Researcher: The target is a bacterial YCII-related domain-containing protein: MKYLLLVHHDEEAFAKMSAATRAQLLAESIQLCHRLNGKGQYVHASPLQPAATGAIVRVRDGKPTVTDGPFIETHEQLAGYFLIDAKDRDDAIRIAGLVPGARIGSVEVRPLREITGLPRE

The starting binder is a nanobody: QLQLVESGGGLVQAGGSLRLSCTASGSTALMGWFRQGPGKEREFVAYILVSSGSTYYADSVKGRFTISRDNAKNTLYLQMNSLKSEDTAVYYCAAISTEEPDGFVWGKGTRVTVSS

Computed backbone of the complex, before any changes:
């Protein structure tokens, strides 16, 4: 069953970490991706650019509006994701605990809603 | 800026062995090997976490290839044994810099050709 792991952290605190610490966290995240892939549990993952590089688009009465930045001001910002194929919810939570971002922030675990009619790849 | 210089590529008979080397100009958190075969996308081969020495291998090379690192020389190695024709590729050294950890930094690659 597929789960989305949404990694959140405090971007200000993250920026204050040494480059070596940030490199270690990235390296561990990459290691986790390859370990999961070896077990058939990896689908996709990526870090995201800072929340300030994002944009919010709304369409009301056919009129699009674009606002730069994140949807809301929060203590922790969305920083990356893992899409995994886990045995069950407990297995997905166990994998979330292995995500390096869980030590410096939070990992939100959300099951995918499986639907038909989407492209396959 | 981190620089990676590969060496050790060449022509080798199937069943033979070859050792690749990669020297890094600066401090790294992760070092690894990727390869790109003719008409294929670049694929993962092996990596090592510098802090722990922990290693991981692609299934296609597990048991045949050994990744290692000499900390004193800041040099990564790939010992490739029992080579097969499907191992023919350009092999790239890759690393995550501890100075500028914005993803992988890549070497220029070294060519390995496995003939029957």
């Amino acid at each position: 069953m597929k789960y989305l792991l949404l990694v959140h952290h405090d971007e200000e605190a993250f920026a204050k970490m040494s480059a070596a610490t940030r490199a270690q966290l990235l390296a561990e995240s990459i290691q986790l991706c390859h370990r999961l892939n070896g077990k058939g549990q990896y689908v996709h993952a990526s870090p995201l650019q800072p929340a300030a590089t994002g944009a919010i688009v709304r369409v009301r009465d056919g009129k699009p509006t674009v606002t730069d930045g994140p949807f809301i001001e929060t203590h922790e910002q969305l920083a990356g994701y893992f899409l995994i194929d886990a045995k069950d919810r407990d297995d997905a939570i166990r994998i979330a605990g292995l995500v390096p971002g869980a030590r410096i922030g939070s990992v939100e675990v959300r099951p995918l809603r499986e639907i038909t009619g989407l492209p396959r790849e | 800026q981190l620089q990676l210089v590969e060496s050790g590529g060449g022509l080798v008979q199937a069943g033979g062995s070859l050792r690749l080397s990669c020297t890094a100009s600066g401090s790294t958190a992760l070092m690894g090997w990727f390869r790109q075969g003719p008409g294929k996308e670049r694929e993962f081969v092996a990596y090592i976490l510098v802090s722990s020495g922990s290693t991981y291998y692609a299934d296609s090379v597990k048991g045949r290839f050994t990744i290692s690192r000499d900390n004193a020389k800041n040099t990564l190695y790939l010992q490739m044994n029992s080579l097969k024709s499907e191992d023919t590729a350009v092999y790239y050294c890759a690393a995550i810099s501890t100075e500028e950890p914005d993803g992988f930094v890549w070497g220029k690659g070294t060519r390995v050709t496995v003939s029957s």

Where do they meet?

Modeller: On a helical stretch of the target, from A19 to G38. Numbering is sequential along each chain, with no antibody scheme. The binder's I96 lies against target A23, L26, A27 and I30, a hydrophobic patch. Binder Y47, L49 and Y56 cover the more polar region around target Q31, H34 and R35, while binder S51 and T98 hydrogen-bond to target Q24 and A20, respectively. All structures and changes in binding here are computational predictions, not measurements.

Researcher: What does the substitution F104L do, in the binder's CDR3?

Modeller: The modelled interaction gets stronger, and this becomes the working design. Phenylalanine rested on target I30, whereas leucine finds no lasting partner. Elsewhere, binder T98 gains contact with target A23. The smaller side chain may let the loop settle differently in this particular design.

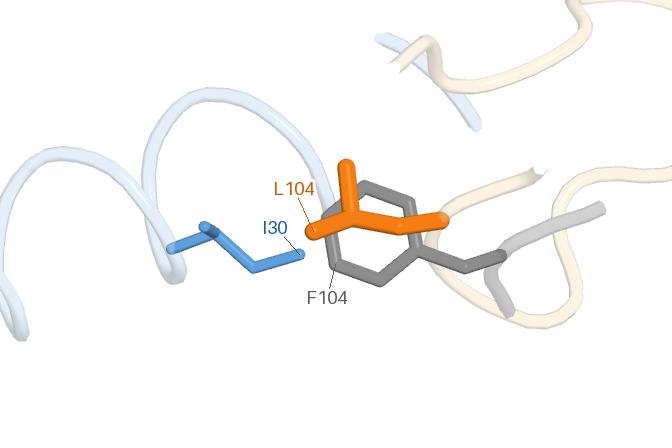
F104L near target I30, with the old side chain gray, the new one orange and the target's residues blue. Here and below, any dashes link polar atoms that lie close in one sampled model; the text counts only contacts that most of the models share.

Researcher: And I96A, near the start of that loop?

Modeller: It is expected to be a far weaker binder, so I96 stays. Isoleucine touches target A23, L26 and I30, but with alanine the nanobody cannot be placed reliably. A lone methyl group probably leaves too much of that hydrophobic patch uncovered.

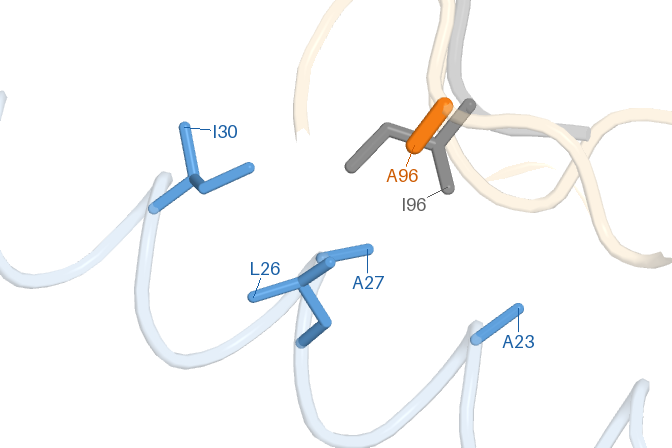
I96A with target A23, L26, A27 and I30.

Researcher: What about S97T/P101A, also in CDR3?

Modeller: The pair is level by the score and is not kept. Binder position 97 only grazes target A23 with either side chain, and alanine at 101 rests on A23 as proline did. Binder L30 loses target I30, and binder T98 loses target A23, at no evident net cost.

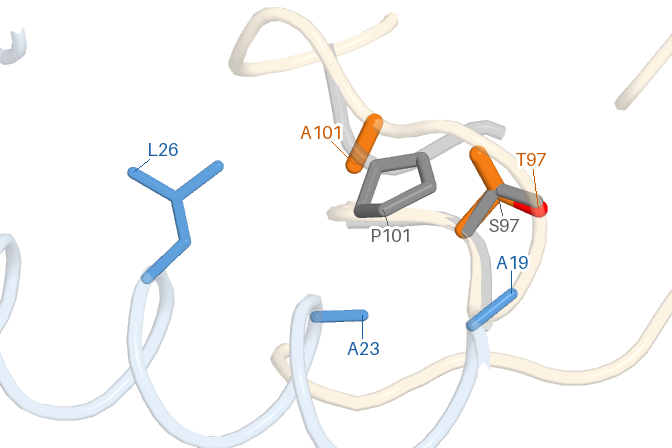
S97T/P101A with target A19, A23 and L26.

Researcher: How does M31Q/T98V fare, spanning CDR1 and CDR3?

Modeller: It underperforms in silico and is dropped. Neither residue at binder position 31 engages the target consistently. Valine at 98 still touches target A20, but lacks threonine's backbone hydrogen bond to it and its contact with target A23. Binder L30 also loses target I30. Since valine has the same backbone groups, the missing bond suggests a loop shift, which either substitution could cause.

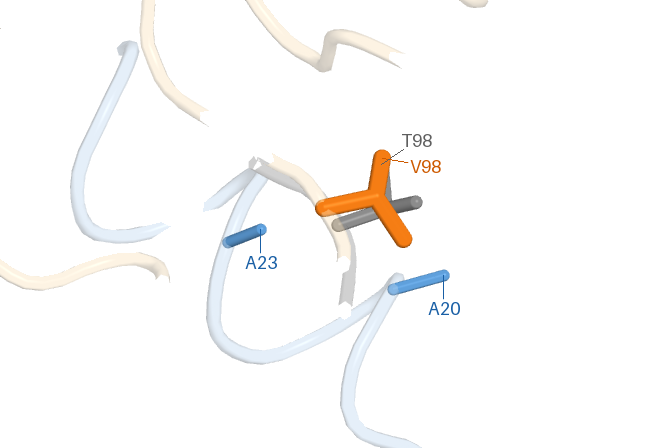
T98V with target A20 and A23.

Researcher: Suppose the step is S51D/I96L, in CDR2 and CDR3.

Modeller: Predicted binding is about the same, and neither is adopted. Aspartate lies against target Q24 where serine made a hydrogen bond. Leucine keeps target L26 and trades A23 and I30 for A27, while binder T98 loses its backbone bond to target A20. Leucine plausibly supplies the hydrophobic bulk that alanine lacked, though the two substitutions could be offsetting each other.

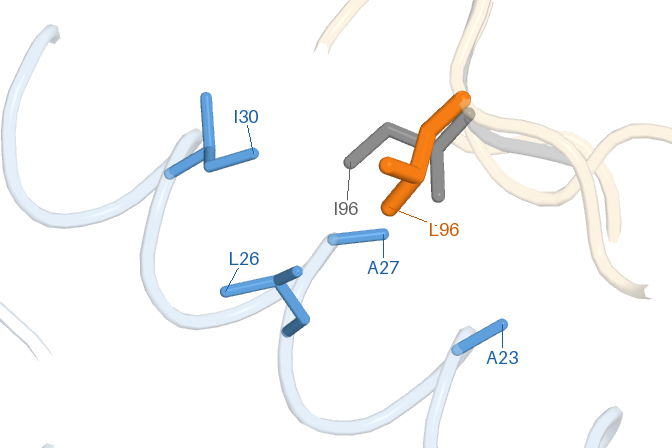
I96L with target A23, L26, A27 and I30.

Researcher: What happens with Y47Q, where CDR2 begins?

Modeller: The modelled interaction gets much stronger, and Q47 joins the working design. Both side chains lie against target H34, but the backbone of binder S54 now hydrogen-bonds to target Q31. My inference is that replacing the bulky ring with a slimmer polar group lets CDR2 sit better against this polar part of the helix.

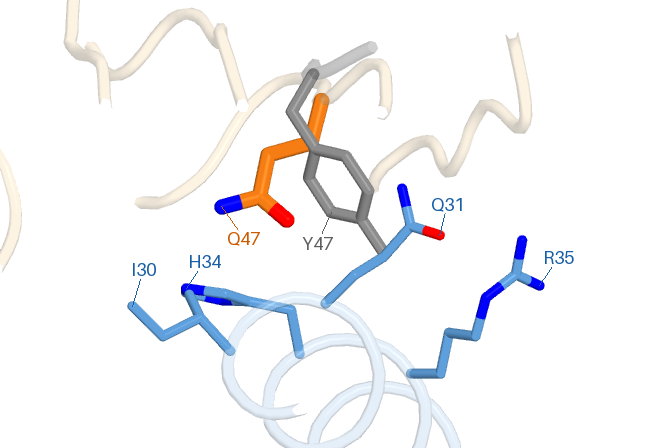
Y47Q with target I30, Q31, H34 and R35.

Researcher: And L49F, two residues along?

Modeller: That is inferior by the score, so leucine remains. Phenylalanine meets the same target residues, A27, E28 and Q31, but the new backbone bond from binder S54 disappears. Binder Q47 moves from target H34 to Q31, and binder L30 loses target I30. The ring seems too large to fit without disturbing its neighbours.

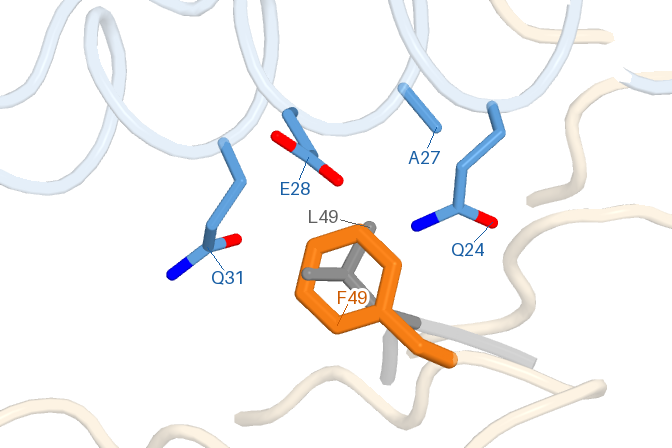
L49F with target Q24, A27, E28 and Q31.

Researcher: How about I48S/L49H?

Modeller: It underperforms badly in silico and is discarded. Serine gives up isoleucine's faint contact with target Q31. Histidine keeps target A27 and E28 but leaves Q31 for Q24, bonding to its backbone. Binder S54 loses its hydrogen bonds to target Q31, and binder Q47 again shifts from target H34 to Q31. A ring at 49 may displace the loop, and serine may remove its internal support, but this step cannot separate the two.

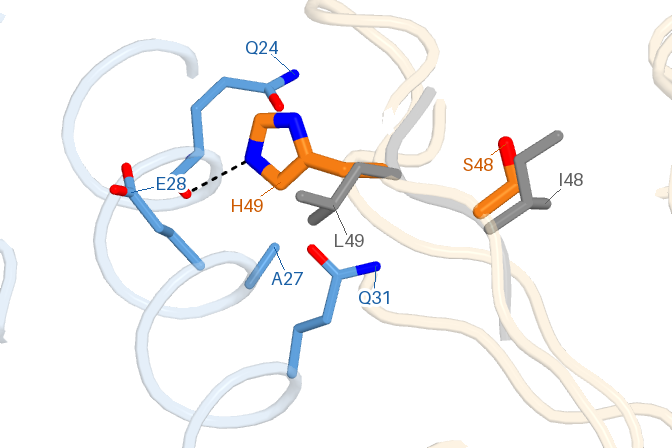
I48S/L49H with target Q24, A27, E28 and Q31.

Researcher: What does Q47S/S51K give?

Modeller: It is expected to be a stronger binder, and both substitutions enter the working design. Serine at 47 hydrogen-bonds to target Q31, replacing glutamine's contact with target H34. Lysine at 51 lies against target Q24, giving up the hydrogen bond there. A small polar group pairing with Q31 is a plausible explanation, but neither substitution appears alone, so the credit belongs to the pair.

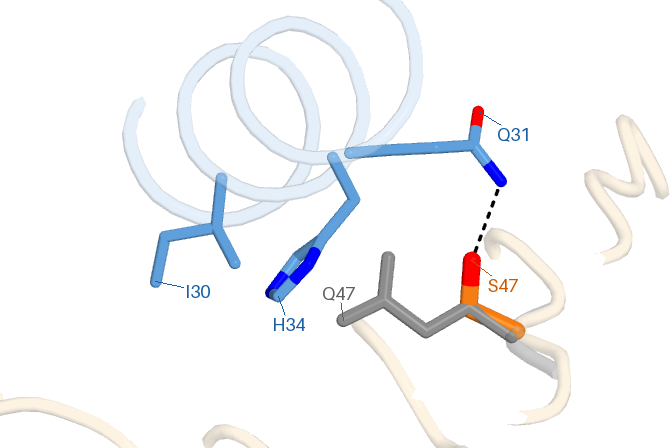
Q47S with target I30, Q31 and H34.

Researcher: Over in CDR1, what about A29V?

Modeller: The modelled interaction gets weaker, so alanine stays. It touches only target A23, whereas valine also reaches Q24 and A27. Meanwhile, binder I96 loses target L26, and binder T98 loses target A23. The branched side chain may act as a wedge, adding local contact while easing CDR3 away from the helix.

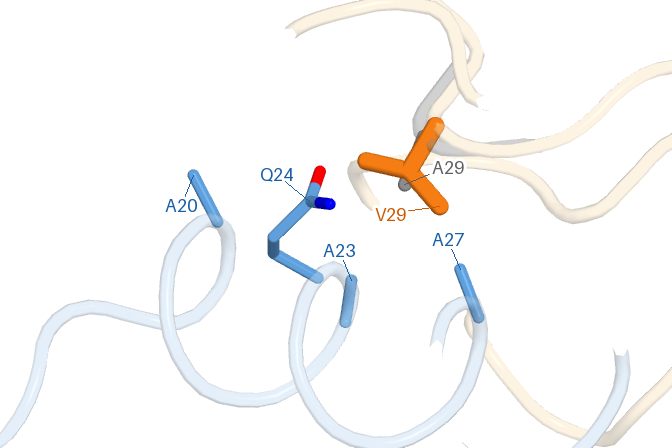
A29V with target A20, A23, Q24 and A27.

Researcher: And the combination A29V/E100D?

Modeller: It too is inferior to the working design by the score, and is set aside. Valine spreads across the same residues, the same CDR3 contacts vanish, and binder Y56 also loses target Q31. Neither acidic residue at binder position 100 has a regular partner on the target. Given the previous step, valine is the likely cause.

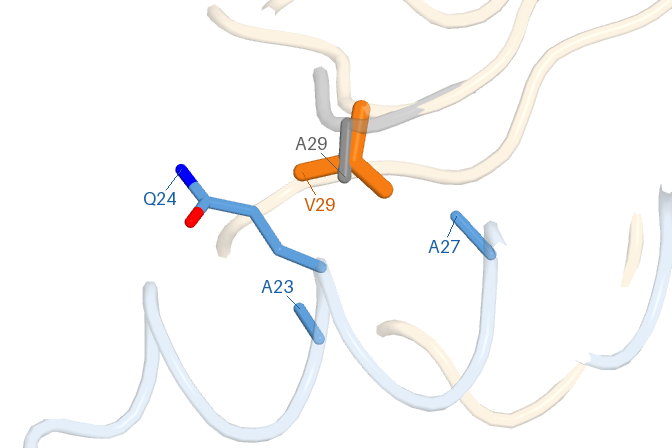
A29V with target A23, Q24 and A27.

Researcher: What comes of Y56E, at the far end of CDR2?

Modeller: The two designs tie in silico, and tyrosine is retained. Glutamate keeps contact with target Q31 and R35 but not H34. A negative charge near the arginine might compensate for the missing ring, although no salt bridge is predicted.

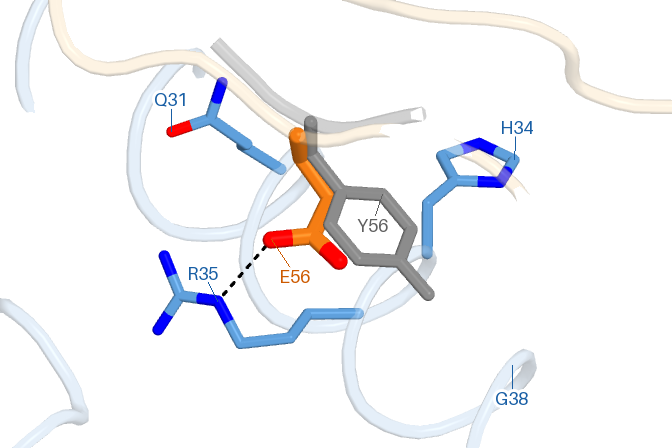
Y56E with target Q31, H34, R35 and G38.

Researcher: Back in CDR3, how does G103L do?

Modeller: Modelled binding hardly moves, so glycine stays. It just brushes target L26, and leucine makes no persistent contact. Binder P101 takes over target L26 from binder I96, while binder T98 loses target A20. The loop appears to absorb the added bulk by rearranging.

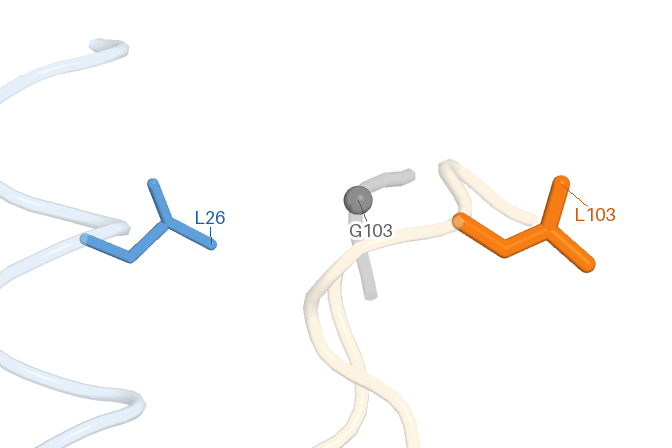
G103L with target L26.

Researcher: What if L104F restores the original residue?

Modeller: It comes out even by the score, and the working design keeps leucine. Phenylalanine regains target I30, and binder S54 and the backbone of T55 form hydrogen bonds to target R35, but binder I96 loses target L26. These changes may cancel. Leucine's earlier advantage apparently depends on the surrounding design, which has since changed at 47 and 51.

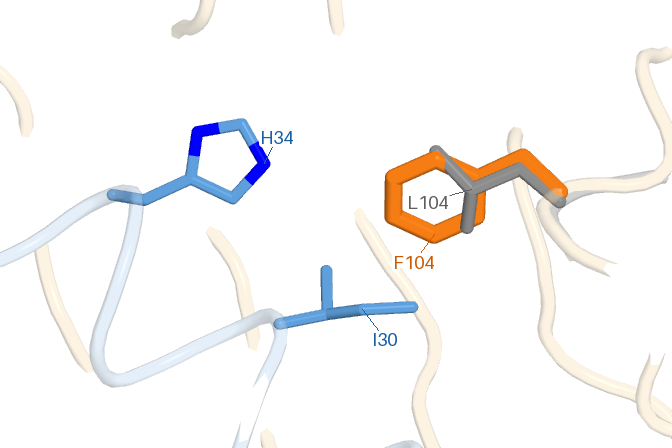
L104F with target I30 and H34.

Researcher: And K51L, in CDR2?

Modeller: It is expected to bind about equally well and is not carried forward. Leucine leans on target Q24 as lysine does, which suggests the positive charge is dispensable. The bonds from binder S54 and T55 to target R35 appear here too, again without a net benefit.

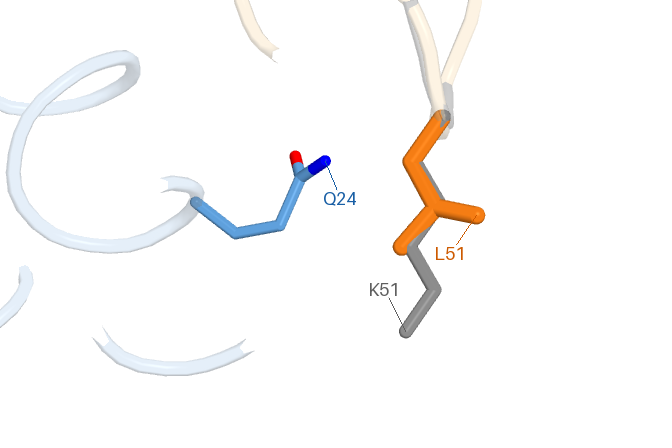
K51L with target Q24.

Researcher: What does I96Y do?

Modeller: This variant is expected to be a weaker binder, so isoleucine stays. Tyrosine reaches the same target residues, L26 and I30, but binder P101 comes off target A23. With alanine and leucine in mind, I infer that the patch suits a medium-sized aliphatic side chain, and that a long, rigid ring crowds the loop.

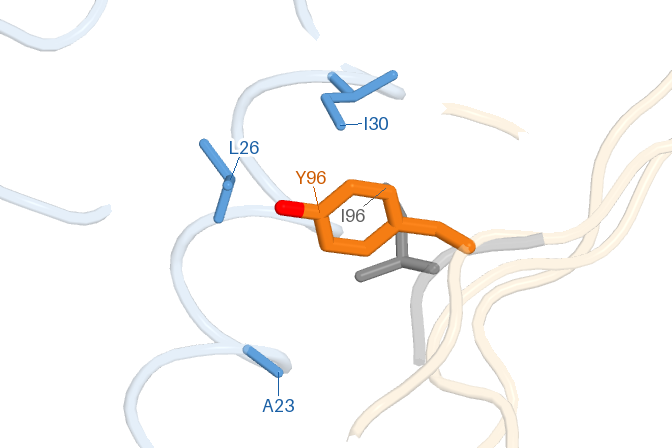
I96Y with target A23, L26 and I30.

Researcher: How does E100D/L104F compare?

Modeller: It matches the working design in silico and is not adopted. Binder position 100 still has no stable contact. As with L104F alone, phenylalanine meets target I30, binder S54 and T55 bond to target R35, and binder I96 loses target L26. Shortening the acidic side chain seems to matter little.

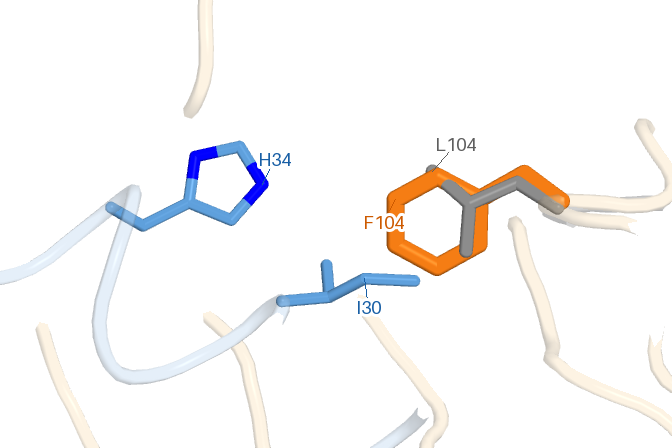
L104F with target I30 and H34.

Researcher: What about K51V?

Modeller: The modelled interaction holds steady, and lysine remains. Valine sits against target Q24 in its place, with no other contact changing. A short hydrocarbon side chain appears to serve as well here as lysine's long stem.

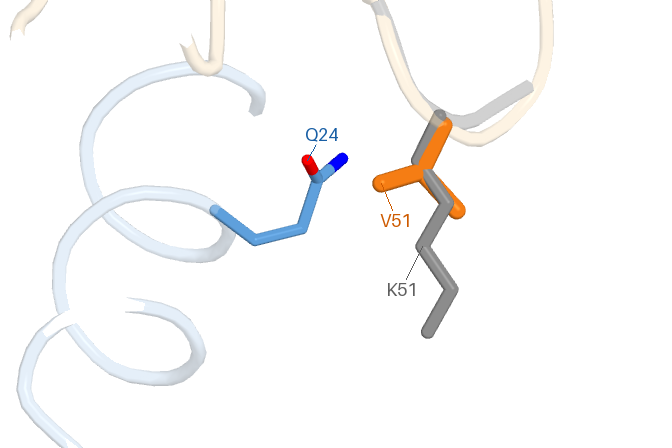
K51V with target Q24.

Researcher: And T98Q, in CDR3?

Modeller: By the score there is little difference, so threonine is kept. Glutamine holds on to target A20 and lets go of A23. That contact therefore looks dispensable here, which cautions against blaming its loss alone for the M31Q/T98V result.

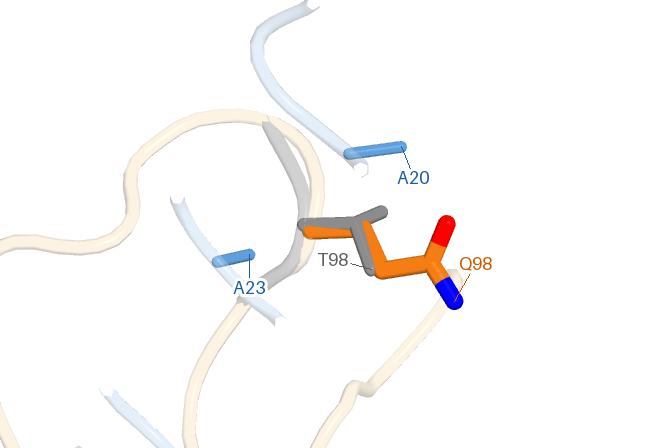
T98Q with target A20 and A23.

Researcher: Which design is best overall?

Modeller: The one carrying Y47S/S51K/F104L, which is expected to be a far stronger binder than the start and has a confidently predicted interface: QLQLVESGGGLVQAGGSLRLSCTASGSTALMGWFRQGPGKEREFVASILVKSGSTYYADSVKGRFTISRDNAKNTLYLQMNSLKSEDTAVYYCAAISTEEPDGLVWGKGTRVTVSS

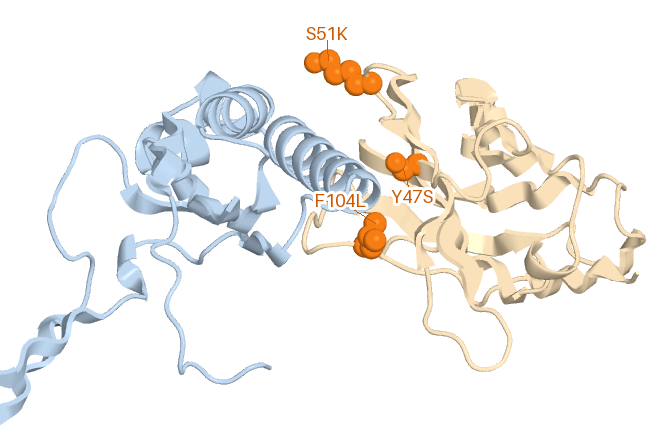
The whole final complex, with the target pale blue, the binder pale orange and the side chains of Y47S/S51K/F104L as orange spheres.

Researcher: So what does this target want from a binder?

Modeller: The predictions favor medium-sized aliphatic side chains along the helix: binder I96 against target L26 and I30, and binder L49 against target A27, E28 and Q31. At binder position 47 they prefer serine or glutamine to tyrosine, accompanied by hydrogen bonding from CDR2 to target Q31. Binder position 29, facing target A23, is best left as a small alanine.

There is more freedom at binder position 51, where lysine, leucine and valine are comparable. Position 56 accepts glutamate, 98 accepts glutamine, and 104 takes leucine or phenylalanine in the final design. The predictions argue against shrinking 96 to alanine, putting rings at 49 or 96, enlarging 29 to valine, and the M31Q/T98V pair. Above all, they favor side chains that fit without displacing their neighbours from the helix.